The target was a putative IclR family transcriptional regulator from Actinomycetes, possibly a single domain of the full protein. Its site was a helical surface formed by two stretches that lie far apart in the chain.

Target sequence: MRIGVRLWELASRASPTRDLRDAAMPFLEDLHAVVGHHVQLGVLEDDEVLFIERLSNPGAVINVTRIAGRLPLHASSSGLVLLANASADLQDRILRRPLTSYTANTISDPKTLRTVLAEIRRTGVAVCPGFIHDDALGIAVPLKDSAGGVAAALSVIVPCADNPMAHIPALQAAAHGIRRELGRPLVPAPPER

The starting design was a 63-residue minibinder with two helices: SRREELRLIRRSFEAMLRAAREKFEERLRSGDESPDEAVDEFRERLRKIIRFALRQLRAFLSN

Predicted complex (target, then binder):
């Protein structure tokens, strides 16, 4: 039983400063209203993807992330985006570990993983049909900060039968919108009184 | 570039409209509900698509 994951999620949402979740939330809500199923925001933590926001609807396709709030970097669309844009040290560390196979489609070969990461850097998108669960298609794009570094991954989890091209433009547009919102200066506003 | 960002916004709008039209046509063909119900679903979906597009445009234009 993993009670601590739920408490962490609640505490993270209570942050008093403007953060990635606050900047992203209006875009996530609008994207989710159009796409349905799951819209997720993930960050790199402890060599895993930590999902800091998730929007879901009733009847959504199975999404393993609800159980733990974390996914491996090599098997999830969010993880592959983060890993593709991570430091060489992290990439080498992940490539040297056993790459757990969750389905027949999971990337479990380090040479293949290296090739896929290069392709994701070139295209700016990860498309993962059935990598963690056979019924689920994960699609993710990077969220860049004002300096051009990748701060997070924006993803959707939809039925595996969906056409990825129906979702990729909306993901890319939302990611650019969130980047612009993150680039706006945060105005410190403590009460002067 | 800004031209590429406008192209992405346009492409996202076009993709969402196409999907909405296809869903509307499917609901009419299925006969599981009245044509008025299918039209109401289509209008609501269009409303969501327009809200999404306006959010992207506002963010784009605020720079």
């Amino acid at each position: 039983m993993r009670i601590g994951v739920r408490l962490w999620e609640l505490a993270s949402r209570a942050s008093p400063t403007r953060d990635l979740r606050d900047a992203a939330m209006p875009f996530l809500e609008d994207l989710h209203a159009v796409v349905g199923h799951h819209v997720q925001l993930g960050v790199l933590e402890d060599d895993e993807v930590l999902f800091i926001e998730r929007l879901s609807n009733p009847g959504a396709v199975i999404n393993v992330t609800r159980i733990a709030g974390r996914l491996p970097l090599h098997a999830s669309s969010s993880g592959l985006v983060l890993l593709a844009n991570a430091s060489a040290d992290l990439q080498d560390r992940i490539l040297r570990r056993p790459l757990t196979s969750y389905t027949a489609n999971t990337i479990s070969d380090p040479k293949t993983l290296r090739t896929v990461l290069a392709e994701i850097r070139r295209t700016g998108v990860a498309v993962c049909p059935g990598f963690i669960h056979d019924d689920a298609l994960g699609i993710a794009v990077p969220l860049k900060d004002s300096a051009g570094g990748v701060a997070a991954a924006l993803s959707v989890i939809v039925p595996c039968a969906d056409n990825p091209m129906a979702h990729i433009p909306a993901l890319q547009a939302a990611a650019h919108g969130i980047r612009r919102e993150l680039g706006r200066p945060l105005v410190p506003a403590p009460p002067e009184r | 570039s800004r031209r590429e960002e406008l192209r992405l916004i346009r492409r996202s709008f076009e993709a969402m409209l196409r999907a909405a039209r296809e869903k509307f046509e499917e609901r009419l063909r299925s006969g599981d509900e009245s044509p008025d119900e299918a039209v109401d679903e289509f209008r609501e979906r269009l409303r969501k698509i327009i809200r999404f597009a306006l959010r992207q445009l506002r963010a784009f234009l605020s720079n």

Every structure and binding outcome here came from prediction, and none was measured.

On the target, one stretch ran from Pro26 to Val34 and the other from Met165 to Glu181. The binder's first helix lay mainly along the later stretch, while its second covered the earlier one and reached across to Ala170, Ala173 and Ala174. Each variant was made from the running best, initially the starting design, and compared with it.

The first variant carried arginine 2 to glutamine, phenylalanine 52 to tyrosine and arginine 55 to leucine, and its predicted affinity fell sharply. No reliable complex emerged. The binder's Phe52 had sat among the target's Asp30, Leu31, Val34, Ala170, Ala173 and Ala174, a mostly nonpolar patch where a hydroxyl might be hard to bury. Leucine could not keep Arg55's salt bridge to the target's Asp30. Neither swap could be blamed alone.

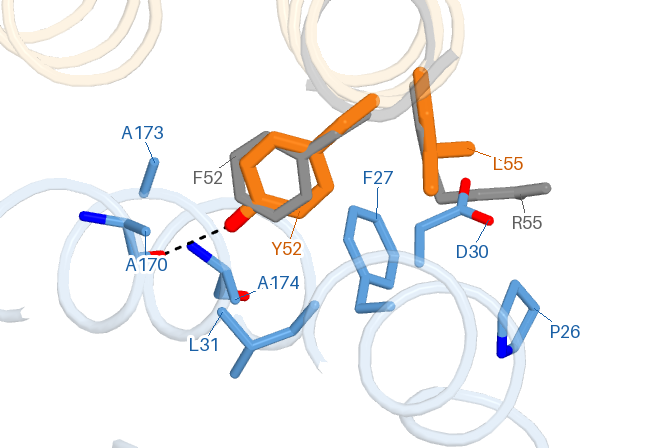
Phenylalanine 52 to tyrosine and arginine 55 to leucine near the target's Phe27, Asp30 and Leu31, with old side chains gray, new ones orange and target residues blue. In every panel, a dashed line is a polar contact in that particular model; the description keeps to bonds found in a majority of the models.

Alanine 15 to tyrosine, arginine 55 to tryptophan and phenylalanine 60 to threonine together rendered the binder far less potent in the prediction. Its placement became uncertain. The binder's Ala15 and Phe60 had only grazed the target, whereas Arg55 had supplied the salt bridge and a hydrogen bond to the backbone of the target's Pro26. Losing these was one plausible cause.

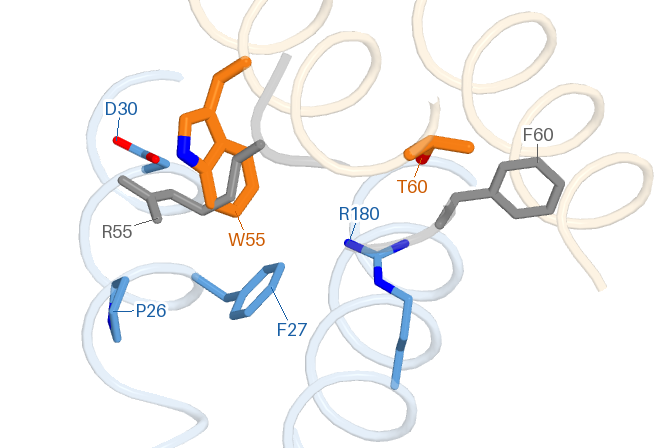
Arginine 55 to tryptophan and phenylalanine 60 to threonine, with the target's Pro26, Phe27, Asp30 and Arg180.

Following lysine 48 to arginine, the binder was predicted to bind about as strongly as before. Like lysine, arginine rested against the target's Ala33, and it added a hydrogen bond to that residue's backbone. The two long, positive side chains appeared interchangeable here, and Lys48 stayed.

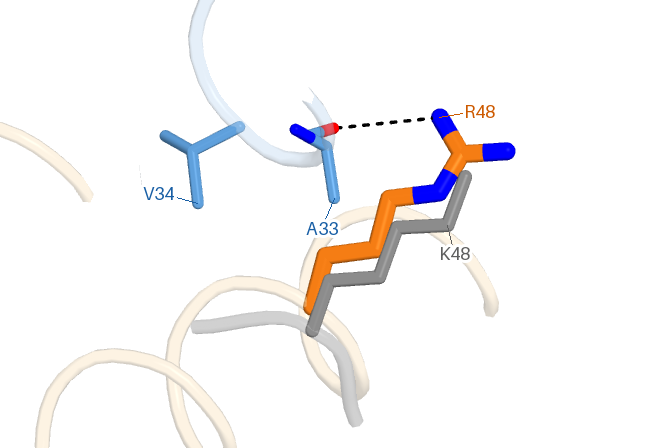
Lysine 48 to arginine, beside the target's Ala33 and Val34.

For the arginine 2 to tyrosine variant, the computed verdict was an equivalent binder. The swap removed a positive charge close to the target's Arg180, but tyrosine found no lasting contact. Elsewhere, the binder's Ser62 gained a hydrogen bond to the target's Arg184. Any repulsion from Arg2 seemed to have cost little, and it was retained.

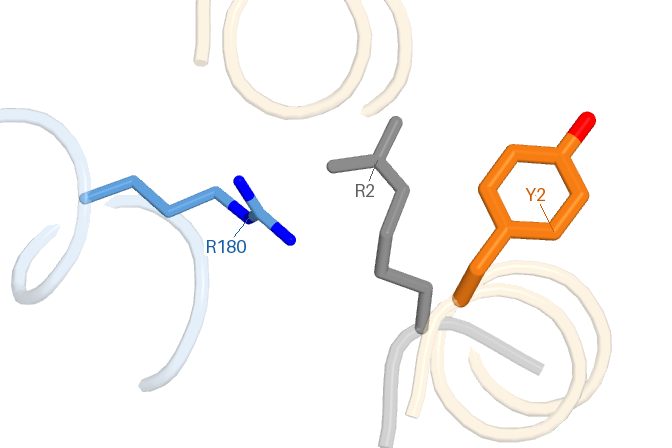
Arginine 2 to tyrosine, with the target's Arg180.

The next change was phenylalanine 60 to glutamine, and the outcome for predicted binding was a decline. The variant could not be placed with confidence. Phe60 had only brushed the target's Arg180, so its contacts did not explain the loss. The ring may have helped hold the binder's own helices together.

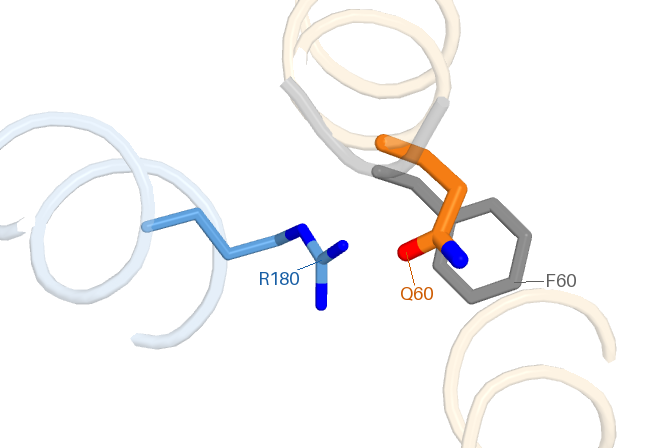
Phenylalanine 60 to glutamine, with the target's Arg180.

Relative to the running best, glutamate 5 to serine, serine 12 to phenylalanine and alanine 15 to tyrosine made the modelled interaction much weaker. No dependable arrangement was found. Serine was too short and uncharged to reproduce Glu5's hold on the target's His176 and Arg180. Two aromatic rings also replaced small side chains near the target's Pro169 and may have crowded it, though these effects were not separated.

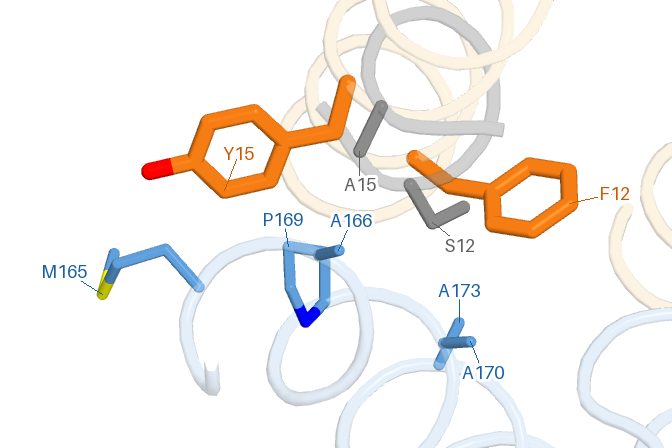
Alanine 15 to tyrosine and serine 12 to phenylalanine, facing the target's Ala166, Pro169 and Ala170.

When the binder carried lysine 48 to isoleucine, its expected affinity fell. The contact with the target's Ala33 gave way to an uncertain binding mode. Since arginine had been tolerated, this position seemed to suit a long, flexible, charged side chain. Isoleucine is shorter, nonpolar and branched near the backbone, and it is less favorable in a helix.

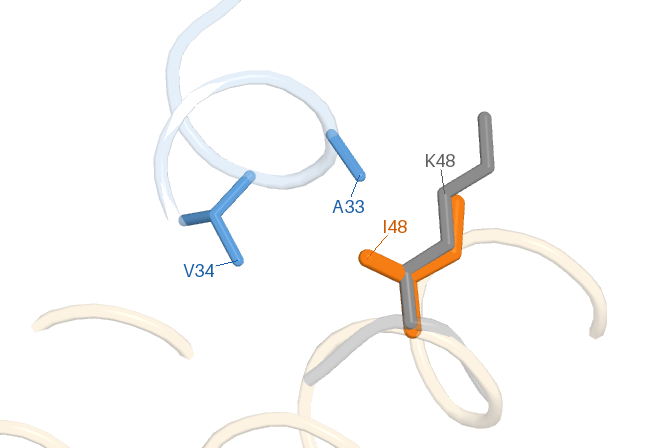
Lysine 48 to isoleucine, beside the target's Ala33 and Val34.

Glutamate 5 to lysine rendered the binder much less potent in the model. The complex was no longer well defined. Glutamate had hydrogen bonded to the target's His176 and formed a salt bridge with Arg180. Lysine brought a positive charge to the same spot, probably turning attraction into repulsion.

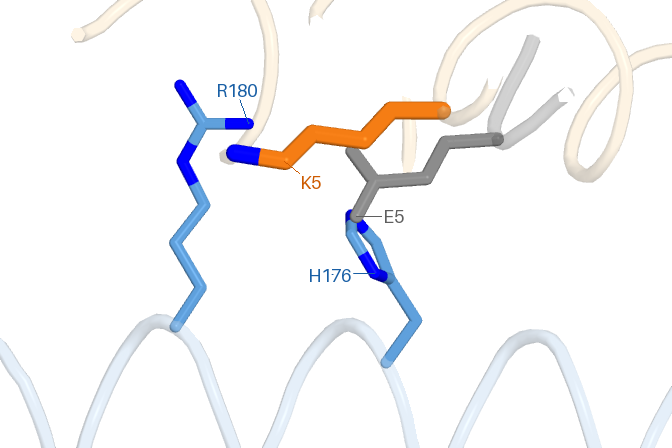
Glutamate 5 to lysine, with the target's His176 and Arg180.

Following arginine 2 to tryptophan, phenylalanine 52 to methionine and phenylalanine 60 to alanine, the binder was predicted to bind far more weakly. It settled in no trustworthy position. Flexible methionine may have filled the patch between the target's two stretches less well than a flat ring. However, losing Phe60 had already hurt on its own, so the contribution of position 52 remained unknown.

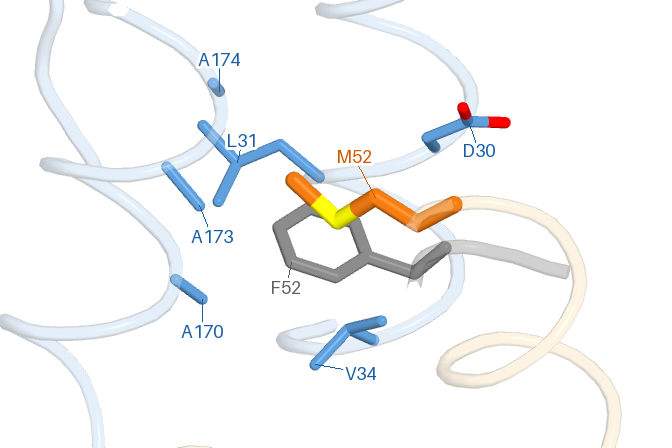
Phenylalanine 52 to methionine, among the target's Leu31, Val34, Ala170, Ala173 and Ala174.

The alanine 15 to proline variant drew the computed verdict of a severely impaired binder. No convincing complex formed. Alanine had made only glancing contact with the target's Ala166 and Pro169, so there was little packing to lose. Proline lacks the backbone hydrogen that a helix needs, and it likely distorted the binder's first helix.

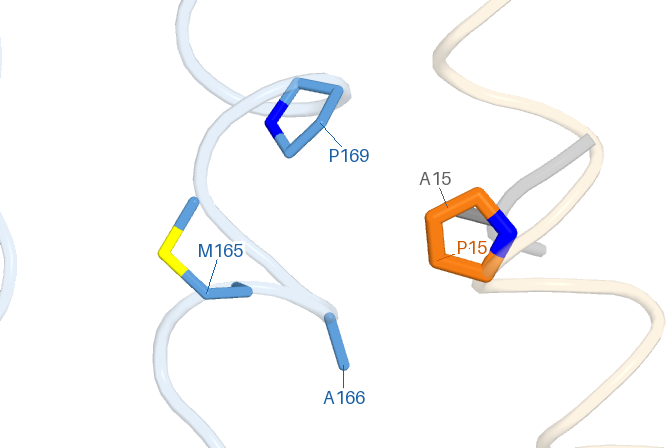
Alanine 15 to proline, near the target's Met165, Ala166 and Pro169.

Another change was alanine 15 to leucine, and the predicted outcome was a large improvement. Leucine packed against the target's Ala166 and Pro169, which alanine had scarcely reached. The binder's Arg11 also came to rest on Pro169, and its Ser12 on Ala170. A larger nonpolar side chain that favors helices apparently filled the gap and seated this part of the binder more snugly. This variant became the running best.

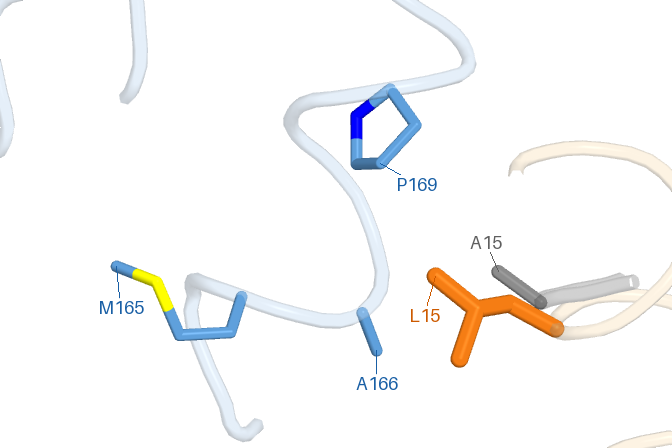
Alanine 15 to leucine, near the target's Met165, Ala166 and Pro169.

Against this new running best, leucine 8 to threonine made the predicted interaction weaker. Threonine kept leucine's contacts with the target's Pro169 and Gln172 and added Ala173, while the binder's Phe52 regained contact with the target's Val34. The contacts therefore did not account for the decline. Threonine's smaller nonpolar surface and poorer fit to a helix may have mattered, and Leu8 stayed.

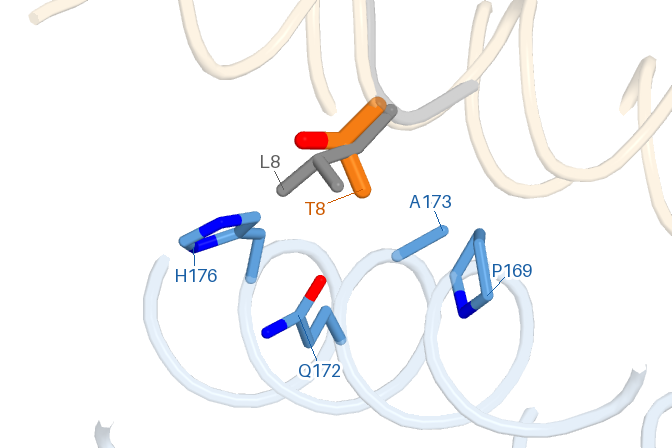
Leucine 8 to threonine, with the target's Pro169, Gln172, Ala173 and His176.

With arginine 2 to glutamine, glutamate 5 to tyrosine and arginine 55 to histidine, the binder's expected affinity dropped steeply. Gln2 hardly met the target's Arg180, and Tyr5 traded the salt bridge for packing on Ala173, His176, Gly177 and Arg180. His55 still lay on the target's Pro26, Phe27 and Asp30, but a hydrogen bond to Asp30 replaced both the salt bridge there and the bond to Pro26's backbone. The binder's Leu8 shifted from Pro169 toward Ala173 and His176, its Leu15 left Ala166, and its Ile49 left Val34. The lost charge at position 55 was a plausible cause, though it was not isolated.

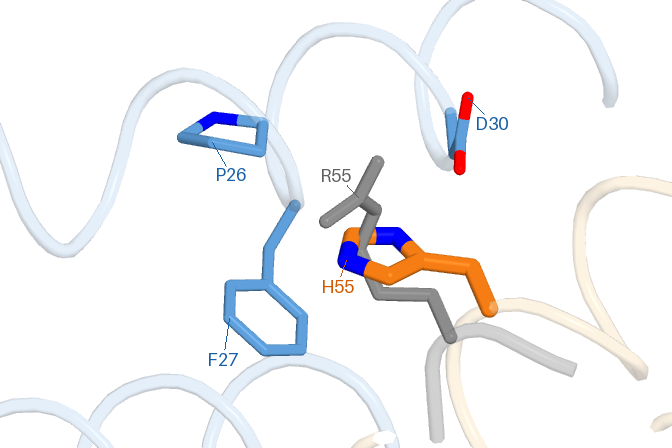
Arginine 55 to histidine, with the target's Pro26, Phe27 and Asp30.

Leucine 15 to alanine, arginine 45 to isoleucine and arginine 55 to histidine rendered the binder far less potent in the prediction. Its position on the target became doubtful. Undoing Leu15 could have explained much of this. The variant also gave up Arg45's hydrogen bond to the backbone of the target's Val34 and Arg55's charge beside Asp30.

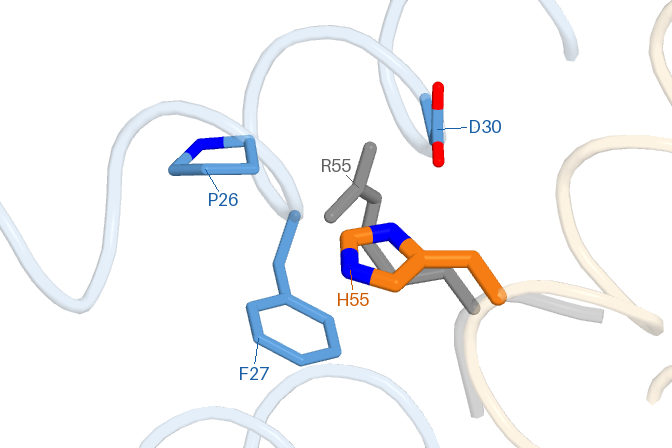
Arginine 55 to histidine, shown against the target's Pro26, Phe27 and Asp30.

Following glutamate 5 to tyrosine, arginine 51 to lysine and glutamine 56 to asparagine, the binder was predicted to bind more strongly. Tyr5 gave up the salt bridge but spread over the target's Ala173, His176, Gly177 and Arg180, with a hydrogen bond to Gly177's backbone. Lys51 kept the salt bridge to the target's Asp30, and the shorter Asn56 still packed on Phe27 and Ala173.

Elsewhere, the binder's Leu8 reached Ala173, and the backbones of its Ala59 and Phe60 hydrogen bonded to Arg180. Its Arg55 lost the bond to Pro26 and its packing on Asp30, but kept the salt bridge. All three swaps were carried forward as the running best.

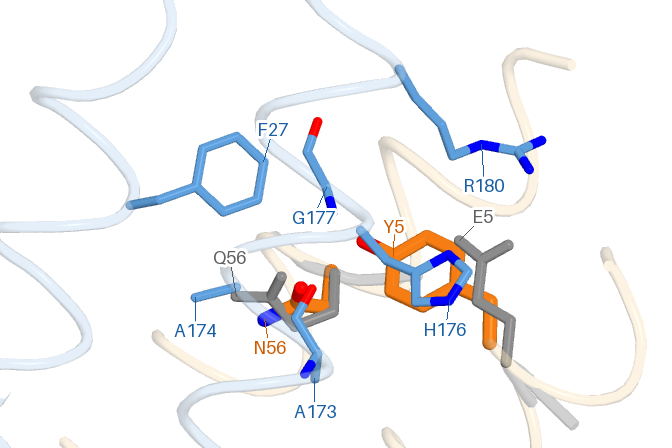
Glutamate 5 to tyrosine and glutamine 56 to asparagine, with the target's Phe27, Ala173, His176, Gly177 and Arg180.

For the tyrosine 5 to glutamate variant, the computed verdict was an equivalent binder. Glutamate packed on the target's His176 and restored the salt bridge to Arg180. The binder's Ala59 gained contact with Gly177, while the backbone bonds to Arg180 and Leu8's contact with Ala173 disappeared. Ring packing and charge pairing seemed comparably useful here. The preceding gain thus probably owed more to Lys51, Asn56 or both, although their contacts did not show why. Tyr5 was kept.

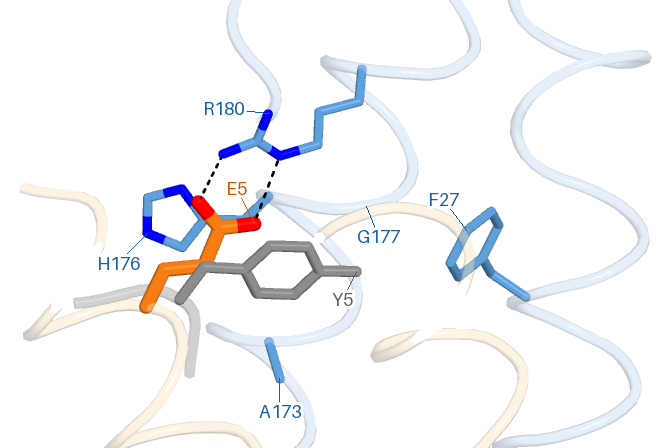
Tyrosine 5 to glutamate, with the target's Ala173, His176, Gly177 and Arg180.

The best design overall carried alanine 15 to leucine, glutamate 5 to tyrosine, arginine 51 to lysine and glutamine 56 to asparagine. It was predicted to bind far better than the starting design, with a confidently modelled interface.

Final sequence: SRREYLRLIRRSFELMLRAAREKFEERLRSGDESPDEAVDEFRERLRKIIKFALRNLRAFLSN

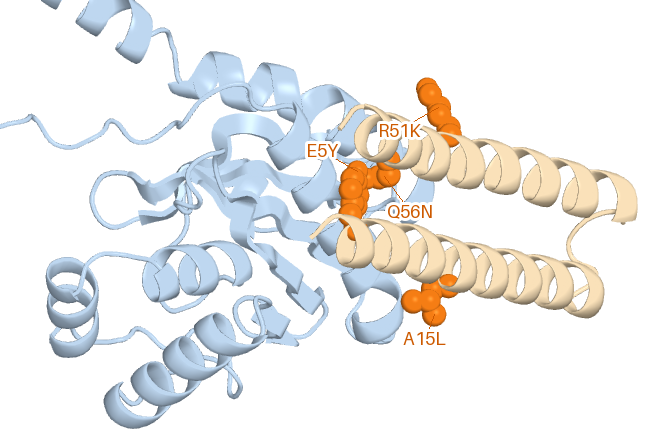
The whole final complex, with the target pale blue, the binder pale orange and side chains that differ from the start as orange spheres.

On the binder's first helix, the predictions favored nonpolar packing around the target's Pro169. Leucine at 15, covering Ala166 and Pro169, gave the clearest gain, and leucine at 8 did better than threonine. Position 5 accepted glutamate or tyrosine against the target's His176 and Arg180, while position 2 seemed to contribute little.

On the second helix, the favored designs kept Phe52 between the target's two stretches and positive side chains at 51 and 55 beside its Asp30. Every variant that replaced Phe52 or Arg55 fared much worse, though always with other swaps present. The predictions also favored lysine or arginine at 48 over the target's Ala33, phenylalanine at 60, and Lys51 combined with Asn56, which lay against the target's Phe27 and Ala173. They argued against lysine at 5, proline at 15, threonine at 8, isoleucine at 48 and glutamine at 60, and less certainly against aromatic rings at 12 and 15.